The surface this antibody Fv covers on the archaeal DNA polymerase beta subunit is built mostly from loops. The end of a helix runs out into exposed backbone, with a hydrophobic patch on one side and a mixture of acidic and basic side chains on the other. Nothing here has been measured at the bench: the structures and all changes in binding are computed.

The target sequence is: MIELARSWVSSLGFEVSAFLVGSYARGDFNLWSDVDIVLVSDVFSGNPLKRLENLDPPPGFQVIPLTVSEFRRLVEKRNPLAMEALEHGVVLRDDLRIRGGV

The starting Fv is: VH: QVQLVQSGAEVKKPGASVKVSCKASGYTRTLTLINWMRQAPGQGLEWMGWILEINGATKYADKFQGRVTFTLDTSISTAYMELSRLRSDDTAVYYCARVEGNDLAFDYWGQGTLVTVSS VL: DVVMTQSPLSLPVTLGQPASISCRSSQSLVNGDGDNMLHWYLQKPGQSPQLLIYKVSNRFSGVPDRFSGSGSGTDFTLKISRVEAEDVGVYYCMQSVDTPRTFGQGTKLEIK

Co-folded model of the target and the binder:
């Protein structure tokens, strides 16, 4: 599942940072656990359902598509999902240098 | 095979606008960017911004913000770049190029469109 | 903006001899997952640029193995092991770690 997530995220042809969070990131998953992926990108606009419409993630993936400004606001408010992505989640891709690079 | 075909050369006067087309073929247009660059005569390459082929999201280089607009016509697989309030120093060859995948490199380029701005 | 500086700007080479082009960036090109986002293009006379090498050392499809790239951080090199006549043109490095995307000034390779 993690390698499938990496493969799918790597196929995205736009600037994006992507983090695996939730039960899969902590290694306490089962067959029914969702794979939670936070995507951060300037390509997103409108509501989350509209953002997901064309992404076509593999089955079993929970994709949480955030704009850069939305991600920043969630970090400012110490939202648990955003803080996990920022600090502890598995880095799948980080073009925006949210966790690494300078 | 992947191909980007651009519209023909243009001659414009200062203050006018120009709209260059870039027709894409030979790939499934999913989550790919069309980037726009220009190259003044005898000079290097300058990035202008990108448009995401599937939903029309854009990023503009600050230098062109307010003068450039990227649009799509998905029914004919064509991206457009419109540059307004043209100046003589906008004379250049304008290129479109594709990004696919996480390398963010420009893997295929259009043939270029010469835009000449002269009084 | 990330400034990309190439040297030399003009590179006359004898056929069959090696060539080397340097590219230096004003800041690290390492992205958040550890990749160096540095690419090389060739613009042959009268043509559009074409991708040669992406992410430092990966040859694009159809690029001969006489082309190779190396480097990390801020210092990068393109090498041609044996220059052929079809290698004539202007070589550009480009960074994709940040926006705006920026290119080096170009290195014009000519046959002596």
């Amino acid at each position: 599942m993690i390698e499938l997530a990496r493969s799918w995220v790597s196929s995205l042809g736009f600037e994006v940072s992507a983090f695996l969070v939730g039960s899969y990131a902590r290694g306490d998953f089962n067959l029914w656990s969702d794979v939670d992926i936070v995507l951060v990108s300037d390509v997103f606009s409108g509501n989350p359902l509209k953002r997901l419409e064309n992404l076509d993630p593999p089955p079993g993936f929970q994709v949480i598509p955030l704009t850069v400004s939305e991600f920043r606001r969630l970090v400012e408010k110490r939202n648990p999902l955003a803080m996990e992505a920022l600090e502890h989640g598995v880095v799948l891709r980080d073009d925006l240098r949210i966790r690494g690079g300078v | 095979q992947v191909q980007l075909v651009q519209s023909g050369a243009e001659v414009k006067k200062p203050g006018a606008s120009v709209k260059v087309s870039c027709k894409a073929s030979g790939y499934t247009r999913t989550l790919t960017l069309i980037n726009w660059m220009r190259q003044a005569p005898g000079q290097g390459l300058e990035w202008m911004g990108w448009i995401l082929e599937i939903n029309g999201a854009t990023k503009y280089a600050d230098k062109f913000q307010g003068r450039v607009t990227f649009t799509l016509d998905t029914s004919i697989s064509t991206a457009y770049m419109e540059l307004s309030r043209l100046r003589s120093d906008d004379t250049a060859v304008y290129y479109c190029a594709r990004v696919e995948g996480n390398d963010l490199a420009f893997d295929y380029w259009g043939q270029g469109t010469l835009v000449t701005v002269s009084s | 903006d990330v400034v990309m500086t190439q040297s030399p700007l003009s590179l006359p080479v004898t056929l069959g001899q090696p060539a080397s082009i340097s590219c230096r960036s004003s800041q690290s090109l390492v992205n958040g997952d550890g990749d160096n986002m540095l690419h090389w293009y060739l613009q042959k006379p009268g043509q559009s640029p074409q991708l040669l090498i992406y992410k430092v050392s990966n040859r694009f499809s159809g690029v001969p193995d006489r082309f190779s790239g190396s480097g990390s951080g801020t210092d990068f090199t393109l090498k041609i092991s044996r220059v052929e006549a079809e290698d004539v043109g202007v070589y550009y490095c480009m960074q994709s770690v940040d926006t705006p995307r920026t290119f080096g000034q170009g290195t014009k390779l000519e046959i002596k």

HC and LC mark the antibody's heavy and light chains, and numbering runs sequentially along each chain instead of following an antibody scheme. In the starting model, CDR-H1 and CDR-H2 lie over target G13, F14, V43 and L55. CDR-H3 reaches from target S10 across to R93 and D95, while the light chain meets target E15 and the stretch from R93 to R97. Each trial makes its swaps on the working design, the best so far, and is judged against it.

Trial 1 is HC L33->D/LC V97->I. The leucine, in CDR-H1, rests against target G13 and F14, and the valine, in CDR-L3, against target R97. The pair is predicted to be damaging and is dropped. The variant cannot be placed reliably on the target, so there are no new contacts to read. An aspartate would probably pay to shed water beside a phenylalanine ring, which makes it the likelier culprit, but the two swaps are not separated here.

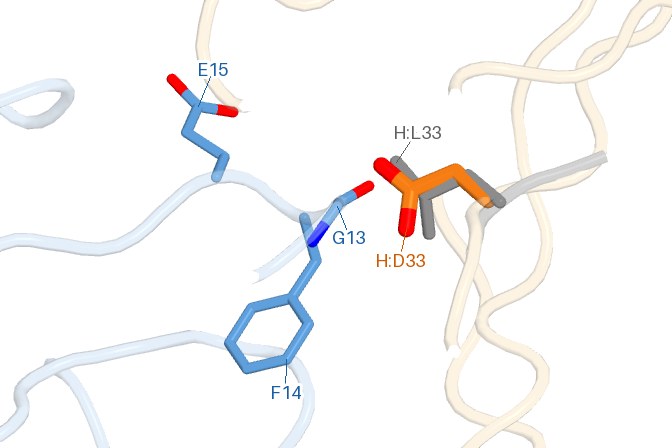
HC L33->D is laid onto the working design's pose, with the old side chain in gray, the new one in orange and target G13, F14 and E15 in blue. Throughout, dashed lines are the polar contacts of just the one model drawn; only those that persist from model to model count as bonds in the text.

Trial 2 makes HC G101->M in CDR-H3, where the glycine only grazes target S10 through G13 and R93. Computed binding goes down, and no dependable pose emerges. Light contact at a glycine need not mean spare room. The loop may pass too close to the target to fit a side chain, or it may need backbone angles that glycine adopts most easily.

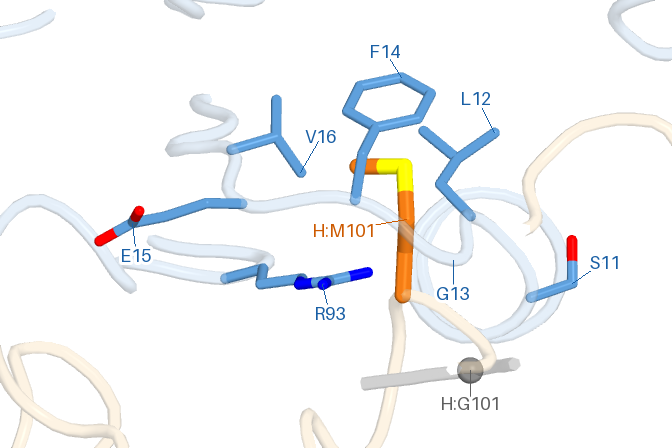
HC G101->M is overlaid on the earlier pose beside target S11 through V16 and R93.

Trial 3 combines HC N55->P/HC N102->E. In CDR-H2, HC N55 hydrogen-bonds to the backbone of target V43. In CDR-H3, HC N102 makes a backbone-to-backbone hydrogen bond with target S10 and lies against both S10 and R93. The variant scores below the working design. Its placement is uncertain, and either swap could be responsible: proline has no hydrogen-bond donor and constrains its loop, while glutamate adds a charge to an already highly charged corner of the interface.

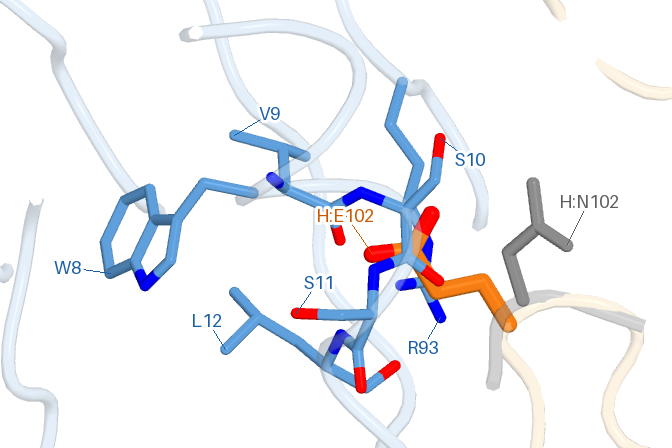
HC N102->E is shown on the earlier pose with target W8 through L12 and R93.

Trial 4 is HC L104->I, at a CDR-H3 leucine that nestles among target F14, E15 and D95. The swap is predicted to weaken binding, and the model no longer settles on a clear complex. Since the two side chains match in size and are similarly hydrophobic, shape is the likely issue. Isoleucine branches next to the backbone, which may crowd the loop and fill the site less well.

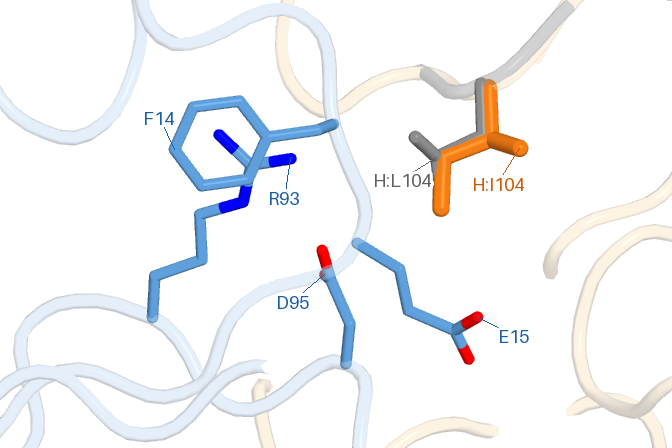
HC L104->I is superimposed on the earlier pose among target F14, E15, R93 and D95.

Trial 5 tries HC L104->V/LC V30->I, changing the same leucine against target F14, E15 and D95 along with a CDR-L1 valine that just brushes target R97. Predicted binding is reduced. There is no trustworthy pose to inspect, but valine shares isoleucine's early branch and is shorter, so the result fits a preference for leucine's shape at HC 104. The light-chain swap may also contribute.

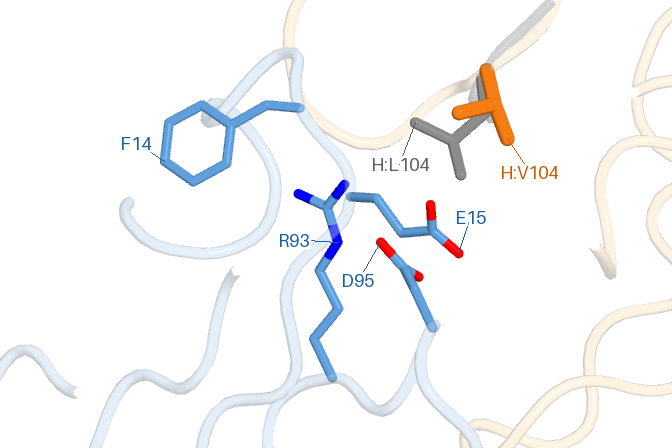
HC L104->V appears on the earlier pose with target F14, E15, R93 and D95.

Trial 6 makes HC N102->D alone, at the asparagine that meets target S10 and R93. This is predicted to be damaging, and the new contacts remain unresolved. Aspartate is nearly the same shape as asparagine, so the negative charge or the loss of the amide donor is the probable cause. Having target R93 close by does not appear to make an acid welcome.

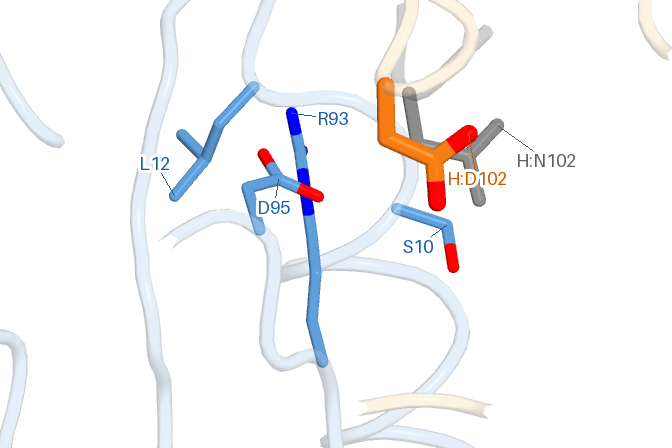
HC N102->D is laid onto the earlier pose near target S10, L12, R93 and D95.

Trial 7 is LC G32->H/LC V97->K. The CDR-L1 glycine pairs its backbone with that of target D94 through a hydrogen bond, and the valine leans on target R97. Computed binding goes down, with no well-defined arrangement of the complex. Histidine may disturb a close backbone approach, and lysine may be repelled by the arginine, though this trial cannot tell those effects apart.

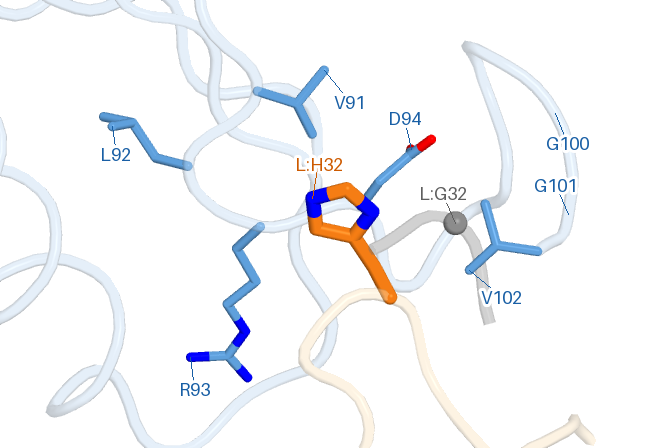
LC G32->H is shown with target V91 through D94 and G100 through V102.

Trial 8 puts in HC G101->F, at the glycine that skims target S10 through G13 and R93. It scores below the working design and yields no reliable pose. A rigid ring now joins flexible methionine in faring poorly, which supports the idea that this position lacks room for bulk or needs glycine's backbone freedom.

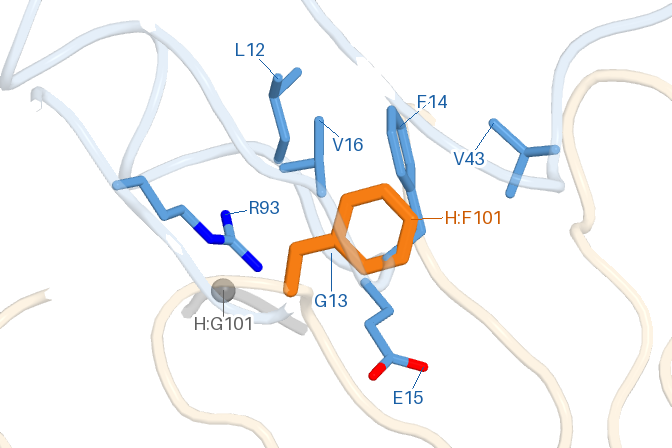
HC G101->F is overlaid on the earlier pose with target L12 through V16, V43 and R93.

Trial 9 is LC D98->Q, at a CDR-L3 aspartate that forms a salt bridge with target R97. The swap is predicted to weaken binding. Although the variant's contacts cannot be read with confidence, glutamine has no charge to offer the arginine, and losing that attraction is the simplest explanation.

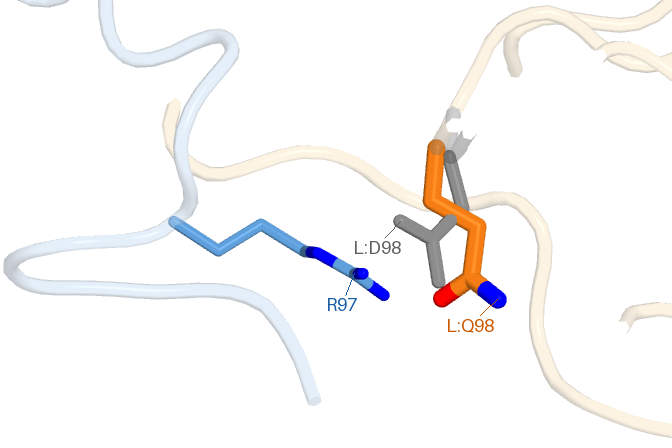
LC D98->Q is placed on the earlier pose opposite target R97.

Trial 10 makes LC D33->F in CDR-L1. The aspartate lies along target R93 and hydrogen-bonds to the backbone of target D94. Predicted binding is reduced, and the model is unsure where the Fv sits. Phenylalanine can stack on an arginine, but it cannot replace that side-chain hydrogen bond and may be too large for this polar spot.

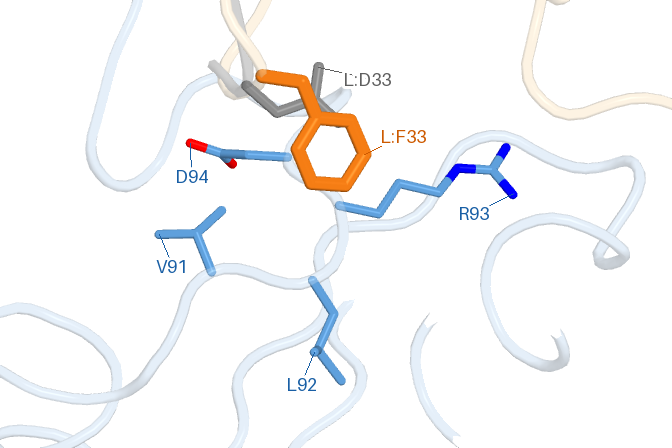
LC D33->F is superimposed on the earlier pose beside target V91 through D94.

Trial 11 is HC L33->Y/HC L104->N. Both leucines touch target F14, the first also meeting G13 and the second E15 and D95. Together the swaps are predicted to be damaging, so the working design is still the starting Fv. Without a credible pose the reasons are conjecture: tyrosine may be too bulky so near the target backbone, and asparagine gives up a hydrophobic surface beside the ring.

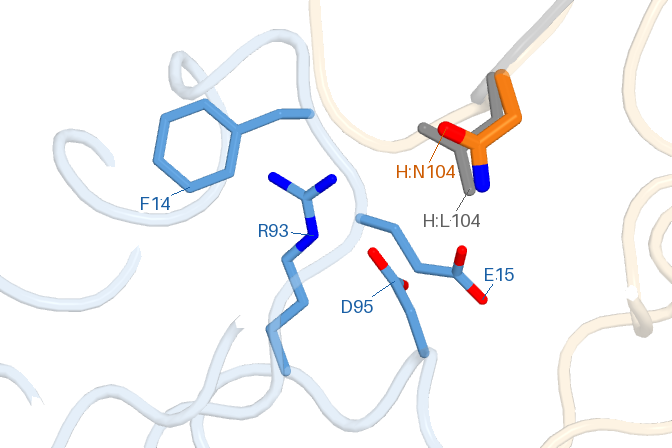
HC L104->N is drawn on the earlier pose among target F14, E15, R93 and D95.

Trial 12 tries HC N102->K, again at the residue that bonds to the backbone of target S10 and rests on S10 and R93. Computed binding goes up by a large margin, and this becomes the working design. The lysine keeps the same contacts as the asparagine. Elsewhere, HC L33 gains a backbone hydrogen bond with target G13 and LC D33 settles against target D94, while HC L104 eases off target D95 and LC V97 off target R97.

The lysine forms no salt bridge, so its own contacts do not explain the gain. Longer-range electrostatics might. Target D94 and D95 and the antibody's own LC D33 put considerable negative charge in this region, which could favor a base at HC 102 and penalize an acid despite target R93.

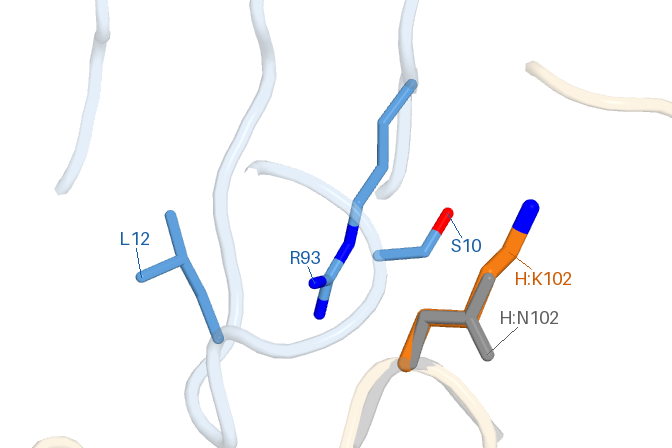
HC N102->K is shown with target S10, L12 and R93.

Trial 13 is HC K102->D/HC L104->Q, changing the lysine at target S10 and R93 and the leucine now resting on target F14 and E15. The variant scores far below the working design and cannot be positioned with any certainty. Reversing the charge at HC 102 and making HC 104 polar are both plausible liabilities given the earlier trials, but their shares are unknown.

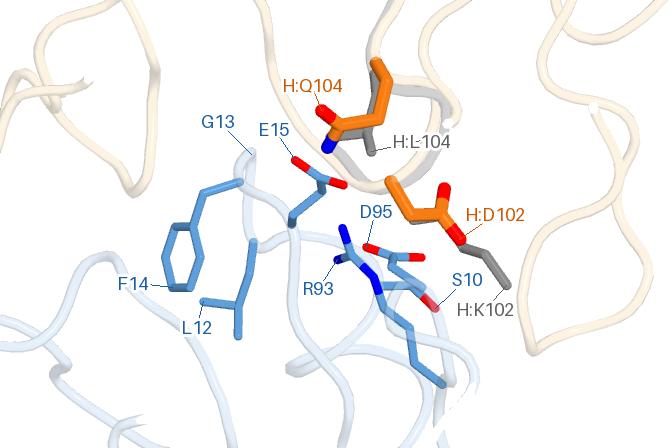
HC K102->D/HC L104->Q is laid onto the earlier pose with target S10, L12 through E15, R93 and D95.

Trial 14 makes HC T32->G/HC L33->T in CDR-H1. HC T32 is in only faint contact with target G13, while HC L33 shares a backbone hydrogen bond with G13 and presses on target F14. The pair is predicted to be advantageous, and both swaps join HC K102 in the working design.

The new glycine still hardly meets target G13, and the new threonine hydrogen-bonds to the G13 backbone through its side chain. In CDR-H2, HC I54 now lies against target F14 and L55 and gains a backbone hydrogen bond to target N54, although HC A57 leaves target V43. A small, neutral hydroxyl side chain may suit this exposed backbone better than leucine, aspartate or tyrosine, and may let CDR-H2 close in on the ring. Added flexibility from the glycine could matter too, so the credit belongs to the pair.

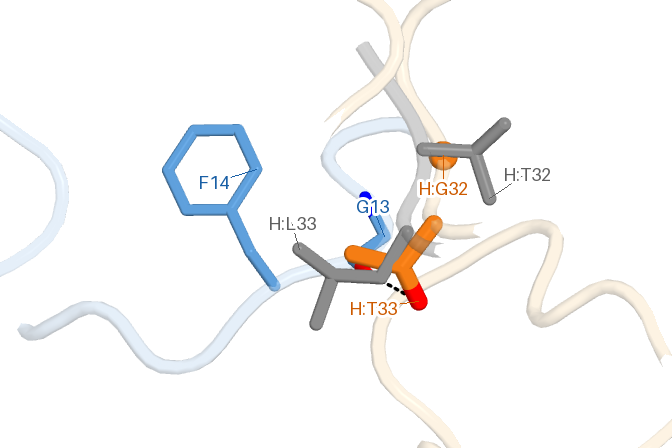
HC T32->G/HC L33->T is shown beside target G13 and F14.

Trial 15 is HC K102->N/LC D33->N. The lysine contacts target S10 and R93. The aspartate touches target R93 and D94, bonds to the D94 backbone and sits near the like charge of target D95. Predicted binding is essentially unchanged, and the working design stays as it is.

HC N102 keeps the lysine's contacts and adds a hydrogen bond to target S10, and HC L104 picks up target G13. LC N33 retains the contact with target R93 and the bond to D94, giving up the packing on D94 along with the repulsion from D95. Removing that acid may offset the loss of the lysine, which would fit the electrostatic reading of trial 12, though neither swap is tested alone in this background.

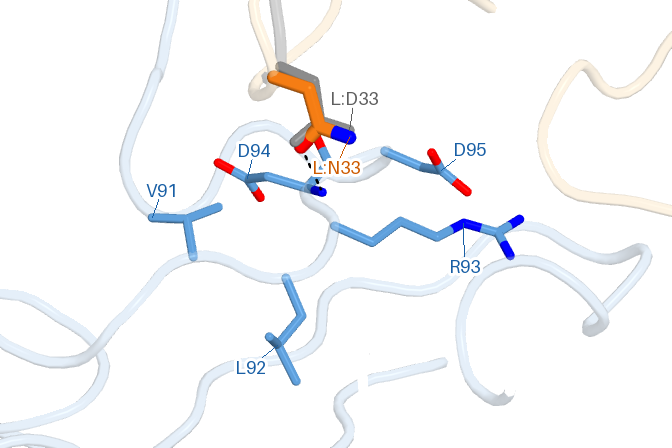
LC D33->N is shown with target V91 through D95.

Trial 16 makes the single swap HC K102->E, at the contact with target S10 and R93. Computed binding drops steeply, and no convincing pose remains. Glutamate could in principle make the same backbone hydrogen bond, so charge is the likely cause. Every variant with an acid here has scored below its parent.

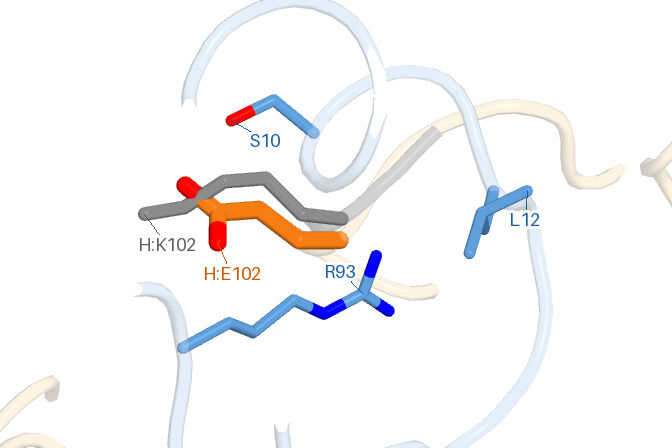
HC K102->E is overlaid on the earlier pose near target S10, L12 and R93.

Trial 17 is LC V97->L, at a valine that now only brushes target E15 and R97. The swap is predicted to be tolerated, with no clear gain, and is not kept. Leucine reaches far enough to lie against target R97, but the backbone hydrogen bond from LC V30 to that arginine disappears. One contact seems to be traded for another.

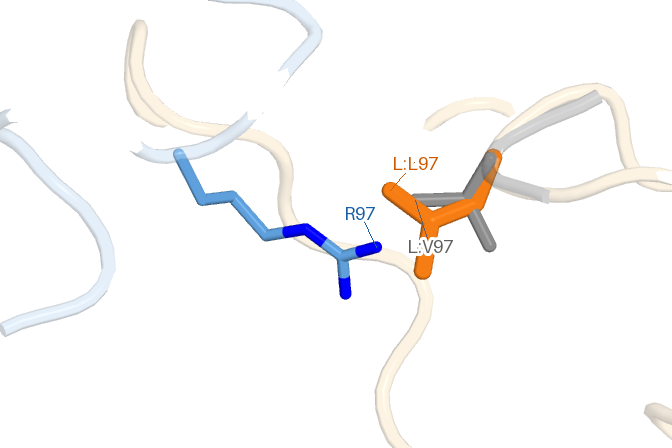
LC V97->L is shown next to target R97.

Trial 18 combines HC D107->A/LC V97->L. The CDR-H3 aspartate has no lasting contact with the target, and the valine sits at the fringe of target E15 and R97. The variant scores about level with the working design, which is retained. Again the leucine meets target R97 and LC V30 loses its bond, and this time LC D98 regains its salt bridge to the arginine. Apparently this edge of the site can be arranged in several ways of similar worth.

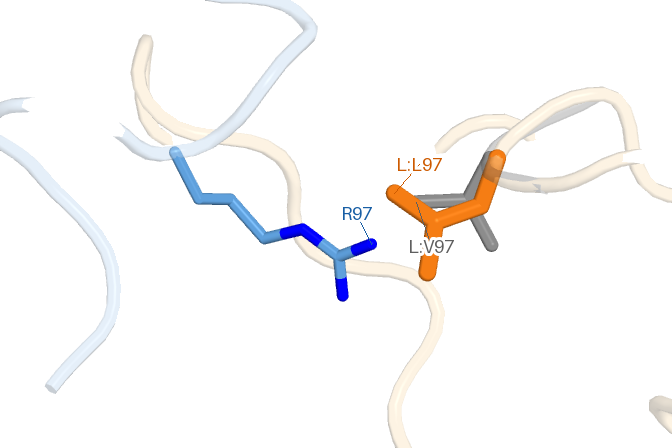
LC V97->L is drawn with target R97 as modelled in trial 18.

The best design overall comes from trial 14 and carries HC T32->G/HC L33->T/HC N102->K. Its predicted binding is greatly improved over the start, although the modelled interface is only moderately certain.

Its sequence is: VH: QVQLVQSGAEVKKPGASVKVSCKASGYTRTLGTINWMRQAPGQGLEWMGWILEINGATKYADKFQGRVTFTLDTSISTAYMELSRLRSDDTAVYYCARVEGKDLAFDYWGQGTLVTVSS VL: DVVMTQSPLSLPVTLGQPASISCRSSQSLVNGDGDNMLHWYLQKPGQSPQLLIYKVSNRFSGVPDRFSGSGSGTDFTLKISRVEAEDVGVYYCMQSVDTPRTFGQGTKLEIK

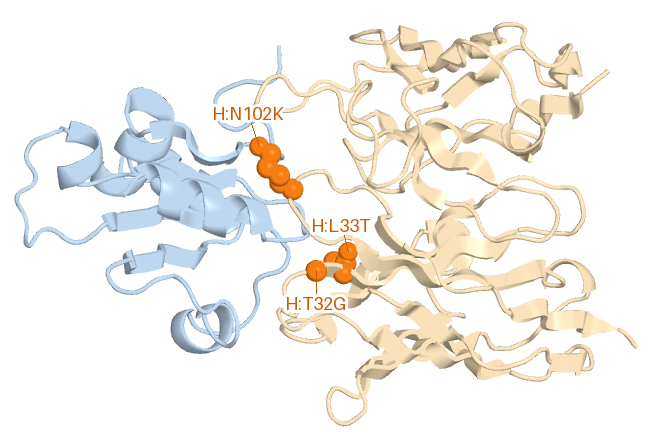
The whole final complex is shown with the target in pale blue, the Fv in pale orange and the side chains that differ from the start as orange spheres.

The predictions favor a binder that hydrogen-bonds to this target's exposed backbone and covers the hydrophobic patch beside it. HC L31 and T33 bond to target G13, HC K102 to target S10, and LC G32 and D33 to target D94. Nonpolar side chains at HC L31, W50, L52 and I54 cover target L12, F14, V43 and L55, and LC R101 pairs with target E15, though those roles rest on the model's contacts and no swap tests them.

Among the positions varied, the predictions favor glycine with threonine at HC 32 and 33, glycine at HC 101 and leucine at HC 104. At HC 102 they favor lysine, with asparagine doing about as well when LC 33 is also asparagine. LC 33 appears to want a small hydrogen-bonding side chain, and LC 97 accepts valine or leucine. Aspartate is worth keeping at LC 98, even though its salt bridge comes and goes. The things to avoid are an acid at HC 102, bulk at HC 101 or LC 33 and a beta-branched side chain at HC 104. On the weaker evidence of paired swaps, the predictions also disfavor a polar residue at HC 104, an acid or a large ring at HC 33, and histidine at LC 32 with lysine at LC 97.